# Mutating a nanobody against a polyketide cyclase

The target is a polyketide cyclase from Rhizobiaceae, possibly one domain of it: MSKSYVAVYTATLAASPERIWSVVRDFAALASWNPIAHESRLLADGERELVTTDGTTVRELLISSDDGARHLTYQMVTFPIPVSEQTNQIQVRPGVSADEASIRFEASFVPVNGVDSEVVMGINLSAFAAASRGLADYLGVALVRASL

The starting nanobody, numbered sequentially along its chain: QVQLVESGGGSVQAGGSLRLSCAASGTTLEDYIVGWFRQAPGKEREGVAALIPLVNATYYADSVKGRFTVSLDNAKNTVYLQMNSLKPEDTALYYCAASPPDFFTLLRDKGYRYWGQGTQVTVSA

Predicted structure:
């Protein structure tokens, strides 16, 4: 039975939870804010296709999206990193004031045979850090703090 | 715009040491995967070392393992390659490279988006 690992990255932005969620909930618009993608679009059946900045095509499937909870789950359909399975979650929560909120990124993954889980951990955490910076820049707000 | 500038190259006798530096601007390297590559005349560019700063994971080509060390100084946004026990076959133009971590290319150059200009290392017998 393959072992599963979890990477978690949380960033706090100087933006309301509604502002953050309105951006991240749009599954097709990843390239508007996340620097890993040059292009992104919605496909049939809840999938998105994104083209990374080096030209690699990636497909991901939206599993669930809950506007009330400000939570979504998606999974890799193609594997641009050395995993055989990966499911990601995004959770947006209110911060200490109306103009502050956190975004929590989570990856649950199974490394391909022979690959050190710390490599995949690092790739995911670094991608989430870059995504958090990109989101803050897109919204024109401060990234107040972040934690692993 | 991300820019990478290498320094620290030079000539050294076999058995000696050099430390290469790669200063970054336009981004925070902690959020990236950083690699060191080298190219000797007439040869293909090859991966030497890679670093994933957020978890301090490091990778080395077999030919340099135990002799070279990659590290990052977050305050200076600068990655280093410490090269010890240098051999004539280490003679090459050394490049640093960085990419957002959306691809598996630790020691393979295809996945790296940003590249420095290179710094020459020459090791005499």
């Amino acid at each position: 039975m393959s072992k599963s690992y979890v990477a978690v990255y949380t960033a706090t932005l100087a933006a309301s939870p509604e502002r953050i969620w309105s951006v991240v909930r749009d599954f097709a618009a990843l390239a508007s804010w996340n620097p890993i993608a040059h292009e992104s679009r919605l496909l049939a059946d809840g999938e998105r296709e994104l083209v990374t900045t080096d030209g690699t095509t990636v497909r991901e499937l939206l599993i669930s999206s809950d506007d009330g909870a400000r939570h979504l789950t998606y999974q890799m359909v193609t594997f641009p990193i050395p995993v055989s399975e990966q499911t990601n979650q995004i959770q947006v929560r209110p911060g200490v004031s109306a103009d502050e909120a956190s975004i929590r990124f989570e990856a649950s993954f199974v490394p391909v045979n022979g690959v050190d889980s710390e490599v995949v951990m690092g790739i995911n955490l670094s991608a989430f850090a870059a995504a958090s910076r990109g989101l803050a820049d897109y919204l024109g707000v401060a990234l107040v703090r972040a934690s692993l | 715009q991300v820019q990478l500038v290498e320094s620290g190259g030079g000539s050294v006798q076999a058995g000696g040491s050099l430390r290469l530096s790669c200063a970054a601007s336009g981004t925070t390297l902690e959020d990236y995967i950083v690699g060191w590559f080298r190219q000797a005349p007439g040869k293909e560019r090859e991966g030497v070392a890679a670093l994933i700063p957020l978890v301090n994971a490091t990778y080395y080509a077999d030919s340099v393992k135990g002799r070279f060390t990659v590290s990052l100084d977050n305050a200076k946004n600068t990655v280093y390659l410490q090269m010890n026990s240098l051999k004539p076959e280490d003679t090459a133009l050394y490049y640093c490279a960085a990419s957002p971590p959306d691809f598996f290319t630790l020691l393979r150059d295809k996945g790296y988006r940003y590249w420095g200009q290179g710094t020459q290392v020459t090791v005499s017998a």

Every structure and every verdict on binding here comes from computation, not experiment.

## Step 1

What follows from changing the nanobody's Leu54 to Met in CDR2?

Prediction: The mutation is deleterious, so the starting design remains the parent. Leu54 rests against Leu125 and Ser126 on a target helix, whereas the Met variant cannot be placed with confidence. Both side chains are hydrophobic, so leucine's branched shape may be what matters.

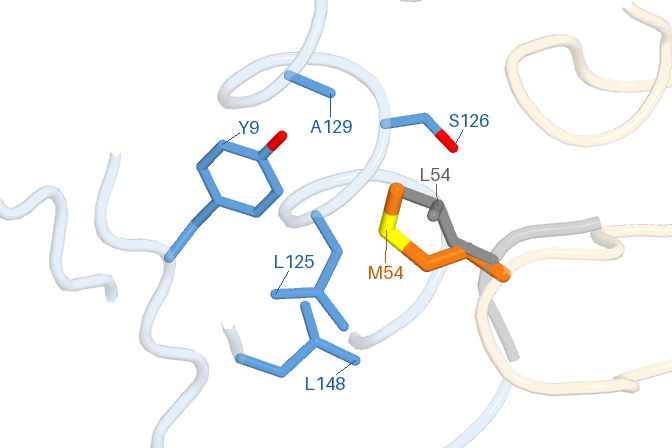
Leu54 to Met near target Leu125 and Ser126, with the old side chain gray, the new one orange and the target blue. Each close-up shows one of several predicted models, with close polar atoms joined by dashes; a bond that most other predictions lack is treated as absent in the text.

## Step 2

How do Val55 to Asp in CDR2 and Pro101 to Lys in CDR3 fare together?

Prediction: They come out far behind, with no reliable pose. In the parent, Val55 covers target Gly122, and Pro101 meets target Ile123, Ser126 and Ala127. Burying charge against this uncharged surface is probably costly, though either mutation could be responsible.

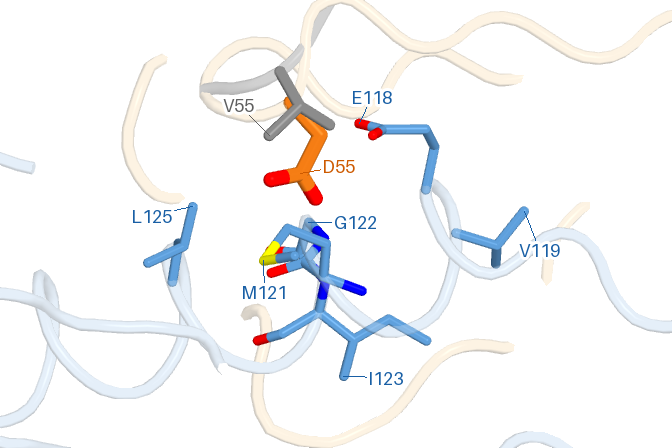
Val55 to Asp, overlaid on the parent's pose, near target Gly122 and Leu125.

## Step 3

What about Ala57 to Leu in CDR2 with Pro100 to Trp in CDR3?

Prediction: The pair ranks better and is carried forward. Ala57 only grazes target Glu118, while Leu57 packs against it. Pro100 has no steady contact, but Trp100 reaches target Pro35, Ile36 and Ala130, nonpolar partners suited to its broad ring. Either gain may contribute.

Elsewhere, nanobody Ile33 meets target Ile123, nanobody Tyr59 hydrogen-bonds to target Asp116, and nanobody Asp102 approaches the like-charged target Asp54.

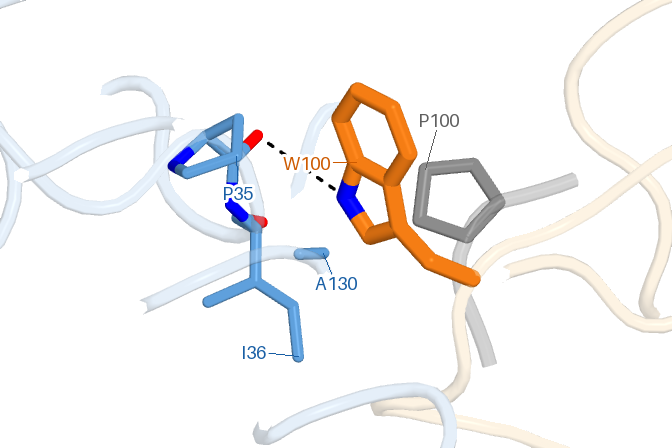
Pro100 to Trp beside target Pro35, Ile36 and Ala130.

## Step 4

How does Tyr32 to Lys in CDR1 compare with the new parent?

Prediction: It comes out far ahead and is kept. Tyr32 only brushes target Ser126 and Lys32 has no steady contact, so the benefit seems indirect. Nanobody Asp31, Leu54 and Trp100 gain packing with target Ala130, Leu148 and Thr53, respectively, while nanobody Ile33 loosens from target Ile123. Removing the ring may let the loops settle differently.

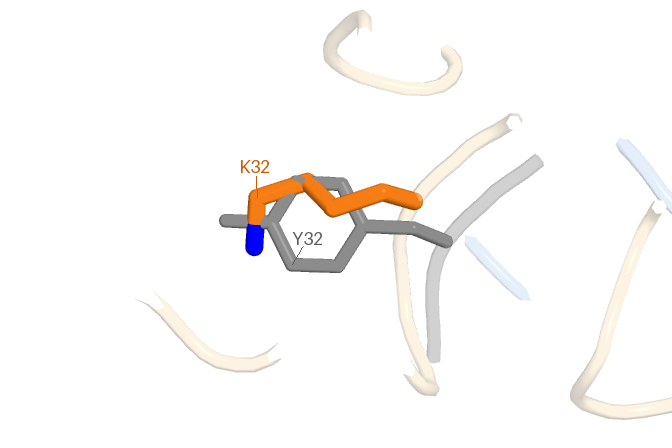
Tyr32 to Lys, with no target residue near enough to draw.

## Step 5

What happens with Leu57 to Val in CDR2 and Phe104 to His in CDR3?

Prediction: The variant ranks far worse. Val57 still meets target Glu118, but His104 loses the phenylalanine's hold on target Pro82, Val119 and Ile123. A smaller, more polar ring probably suits this hydrophobic patch poorly, although the two mutations are not separated.

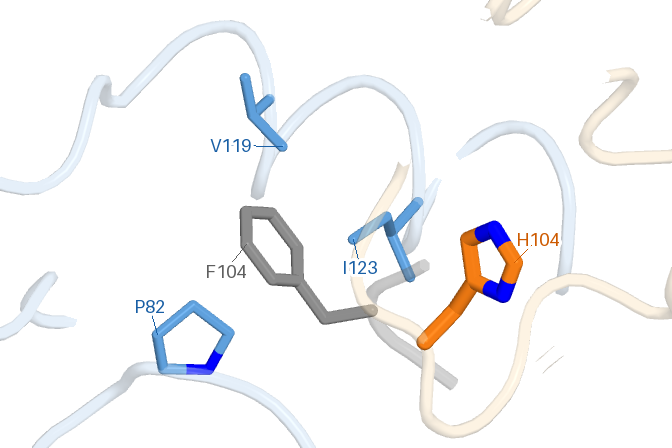
Phe104 to His near target Pro82, Val119 and Ile123.

## Step 6

What is the effect of Ile52 to Trp in CDR2?

Prediction: It is strongly deleterious, leaving the pose uncertain. Ile52 lies against target Gly122. Because glycine has no side chain, the helix can approach closely here, likely leaving too little room for tryptophan.

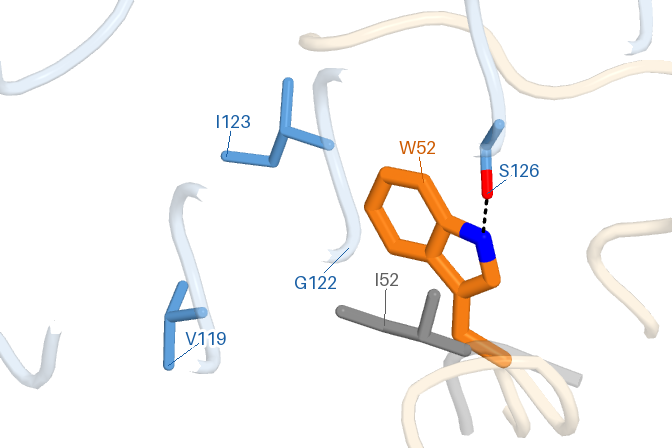
Ile52 to Trp near target Gly122 and Ile123.

## Step 7

Where does Ile33 to Phe in CDR1 rank?

Prediction: It falls far behind the parent. Phe33 packs against target Ile123, which Ile33 scarcely reaches, but nanobody Phe104 loses that same partner. The new ring may be displacing a more valuable contact.

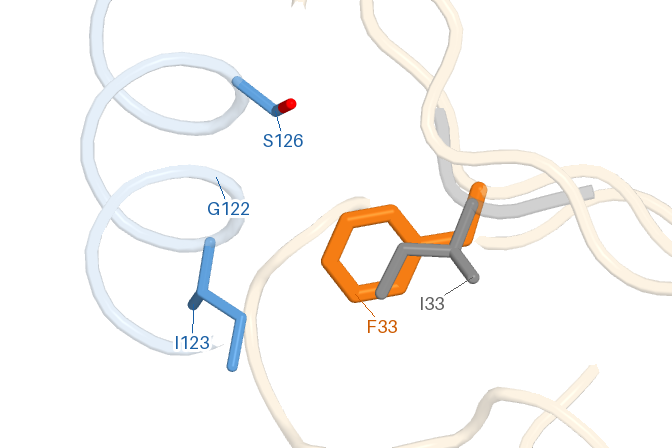
Ile33 to Phe beside target Ile123.

## Step 8

What comes of Glu30 to Gly in CDR1 with Leu106 to Phe in CDR3?

Prediction: The combination is strongly deleterious. Gly30 gives up a marginal contact with target Arg133, while Phe106 packs against target Val119, which Leu106 only skims in the parent. These small contact changes do not explain so large a drop.

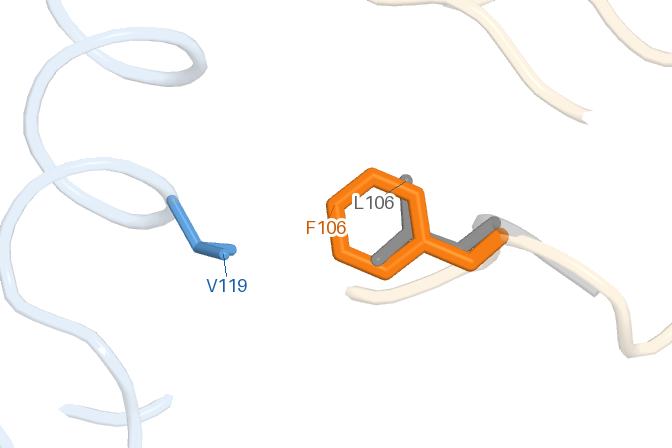
Leu106 to Phe beside target Val119.

## Step 9

And Glu30 to Tyr in CDR1 with Phe104 to Arg in CDR3?

Prediction: This pair ranks far worse. Tyr30 loses the faint contact with target Arg133. Arg104 leaves the hydrophobic patch and merely grazes target Asp54, Pro80 and Ile81. Nanobody Asp31 and Asp102 also lose packing with target Ala129 and Thr52, respectively. As in step 5, losing the Phe104 ring is a plausible cause, but it is not isolated.

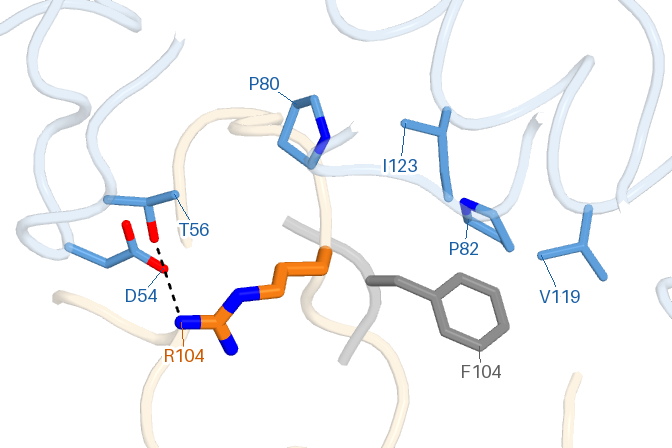
Phe104 to Arg near target Asp54, Pro80 and Pro82.

## Step 10

How do Ile33 to Val in CDR1 and Leu54 to Tyr in CDR2 perform?

Prediction: Together they come out far behind, without a dependable pose. In the parent, Ile33 is barely in reach of target Ile123, while Leu54 sits against target Leu125 and Leu148. Tyrosine may fit that spot poorly, though Val33 could also contribute.

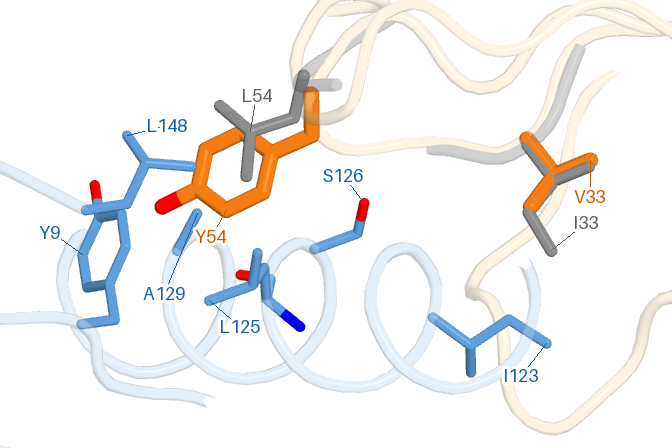
Leu54 to Tyr and Ile33 to Val, overlaid on the parent's pose, near target Ile123, Leu125 and Leu148.

## Step 11

What do Pro101 to Val and Leu106 to Pro, both in CDR3, do?

Prediction: They are strongly deleterious, and no trustworthy pose emerges. The parent's Pro101 nestles against target Ile36, Ser126 and Ala127, while its Leu106 brushes target Val119. Proline restricts the backbone, so removing one or adding another could reshape the loop.

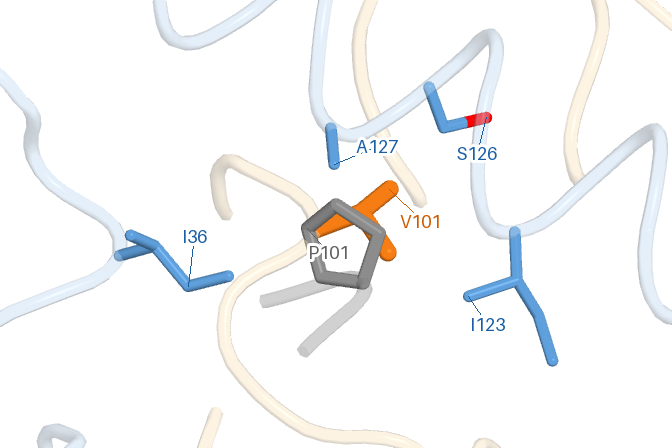
Pro101 to Val near target Ile36, Ser126 and Ala127.

## Step 12

How does Gly111 to His in CDR3 compare?

Prediction: It is beneficial and joins the parent. Both residues only graze target Asp54, so direct contact does not explain the gain. The fit shifts instead: nanobody Leu54, Val55 and Leu57 gain target Tyr9, Leu125 and Val119, respectively. Nanobody Tyr59 loses target Val119, and nanobody Asp102 loses target Ile36. Closer CDR2 packing may outweigh these losses.

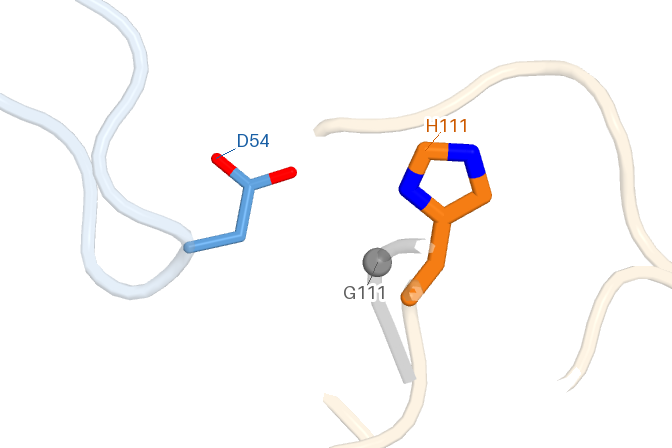
Gly111 to His near target Asp54.

## Step 13

What results from Asp102 to Gly in CDR3?

Prediction: The design ranks worse. Asp102 hydrogen-bonds to target Thr53, despite lying near the negative target Asp54. Gly102 sheds both the bond and the repulsion, only skimming target Pro80, Ile81 and Ile123. Nanobody Phe103 gains packing, but nanobody Leu54, Val55 and Pro101 lose some. The aspartate may help hold the loop in position.

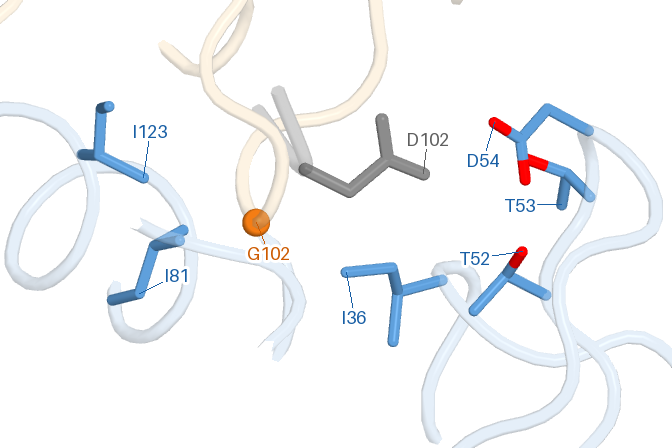
Asp102 to Gly near target Thr53 and Asp54.

## Step 14

How does Leu54 to Pro in CDR2 fare?

Prediction: It comes out far behind. Pro54 touches target Leu125 and Ser126 but loses leucine's reach to target Tyr9 and Leu148. A new salt bridge between nanobody Glu30 and target Arg133 does not compensate. As with Met and Tyr, the shape probably fits less well.

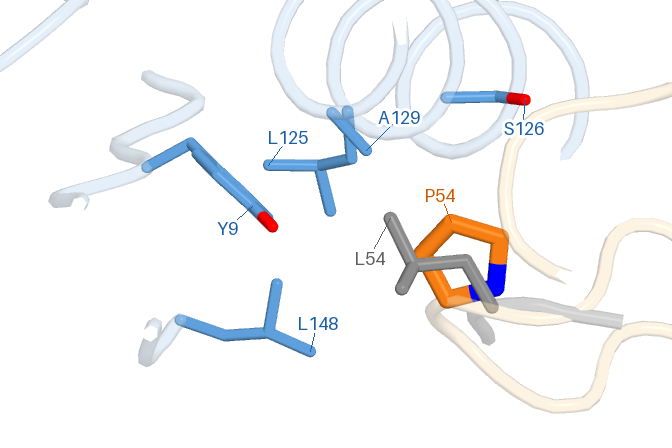
Leu54 to Pro near target Tyr9, Leu125 and Leu148.

## Step 15

What if Asp102 to Gly is paired with Phe104 to Tyr in CDR3?

Prediction: The pair is about neutral, and the parent stands. Gly102 again loses the bond to target Thr53. Tyr104 retains the ring's packing with target Pro82, Val115, Val119, Val120 and Ile123, and adds a hydrogen bond to the backbone of target Asp116. Since Gly102 alone ranks worse, Tyr104 appears to offset its cost.

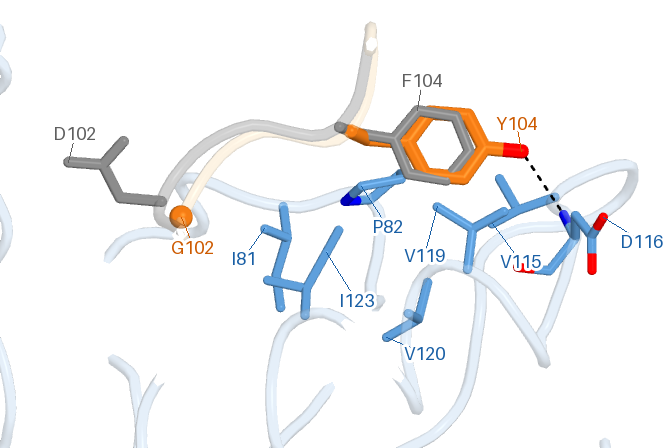
Phe104 to Tyr and Asp102 to Gly near target Pro82, Asp116 and Val119.

## The resulting design

The best design comes from step 12 and carries Tyr32 to Lys, Ala57 to Leu, Pro100 to Trp and Gly111 to His. It ranks far better than the start, with a confidently predicted interface.

Its sequence: QVQLVESGGGSVQAGGSLRLSCAASGTTLEDKIVGWFRQAPGKEREGVAALIPLVNLTYYADSVKGRFTVSLDNAKNTVYLQMNSLKPEDTALYYCAASWPDFFTLLRDKHYRYWGQGTQVTVSA

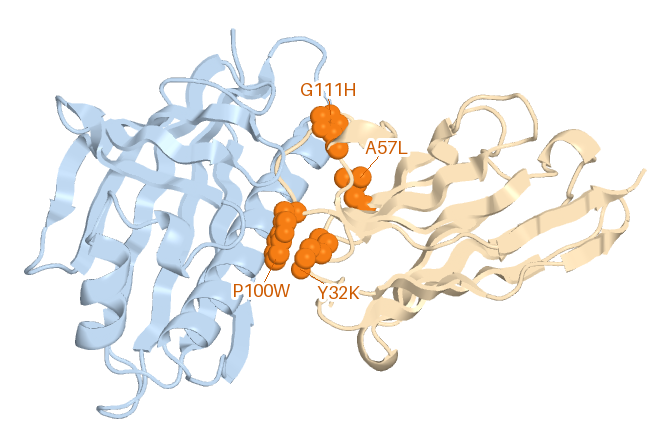
The final complex, with the target pale blue, the nanobody pale orange and the mutated side chains as orange spheres.

## What this target wants

The predictions favor closely fitted hydrophobic side chains along the target helix spanning Glu118 to Arg133. In the nanobody's CDR2, that means Ile52 and Val55 over target Gly122, Leu54 against target Tyr9, Leu125 and Leu148, and Leu57 beside target Glu118 and Val119.

In CDR3, they favor a broad ring at 100 for target Pro35, Ile36 and Ala130, proline at 101, and Phe or possibly Tyr at 104 for the patch around target Pro82 and Val119. Nanobody Asp102 and Asp31 supply polar links to target Thr53 and Arg133, respectively. Lys32 and His111 seem to help the nanobody indirectly.

The predictions disfavor bulky rings at nanobody positions 33 and 52, and every tested replacement of Leu54. Charge at 55 or 101, and His or Arg at 104, also look risky, though each appears only alongside another mutation.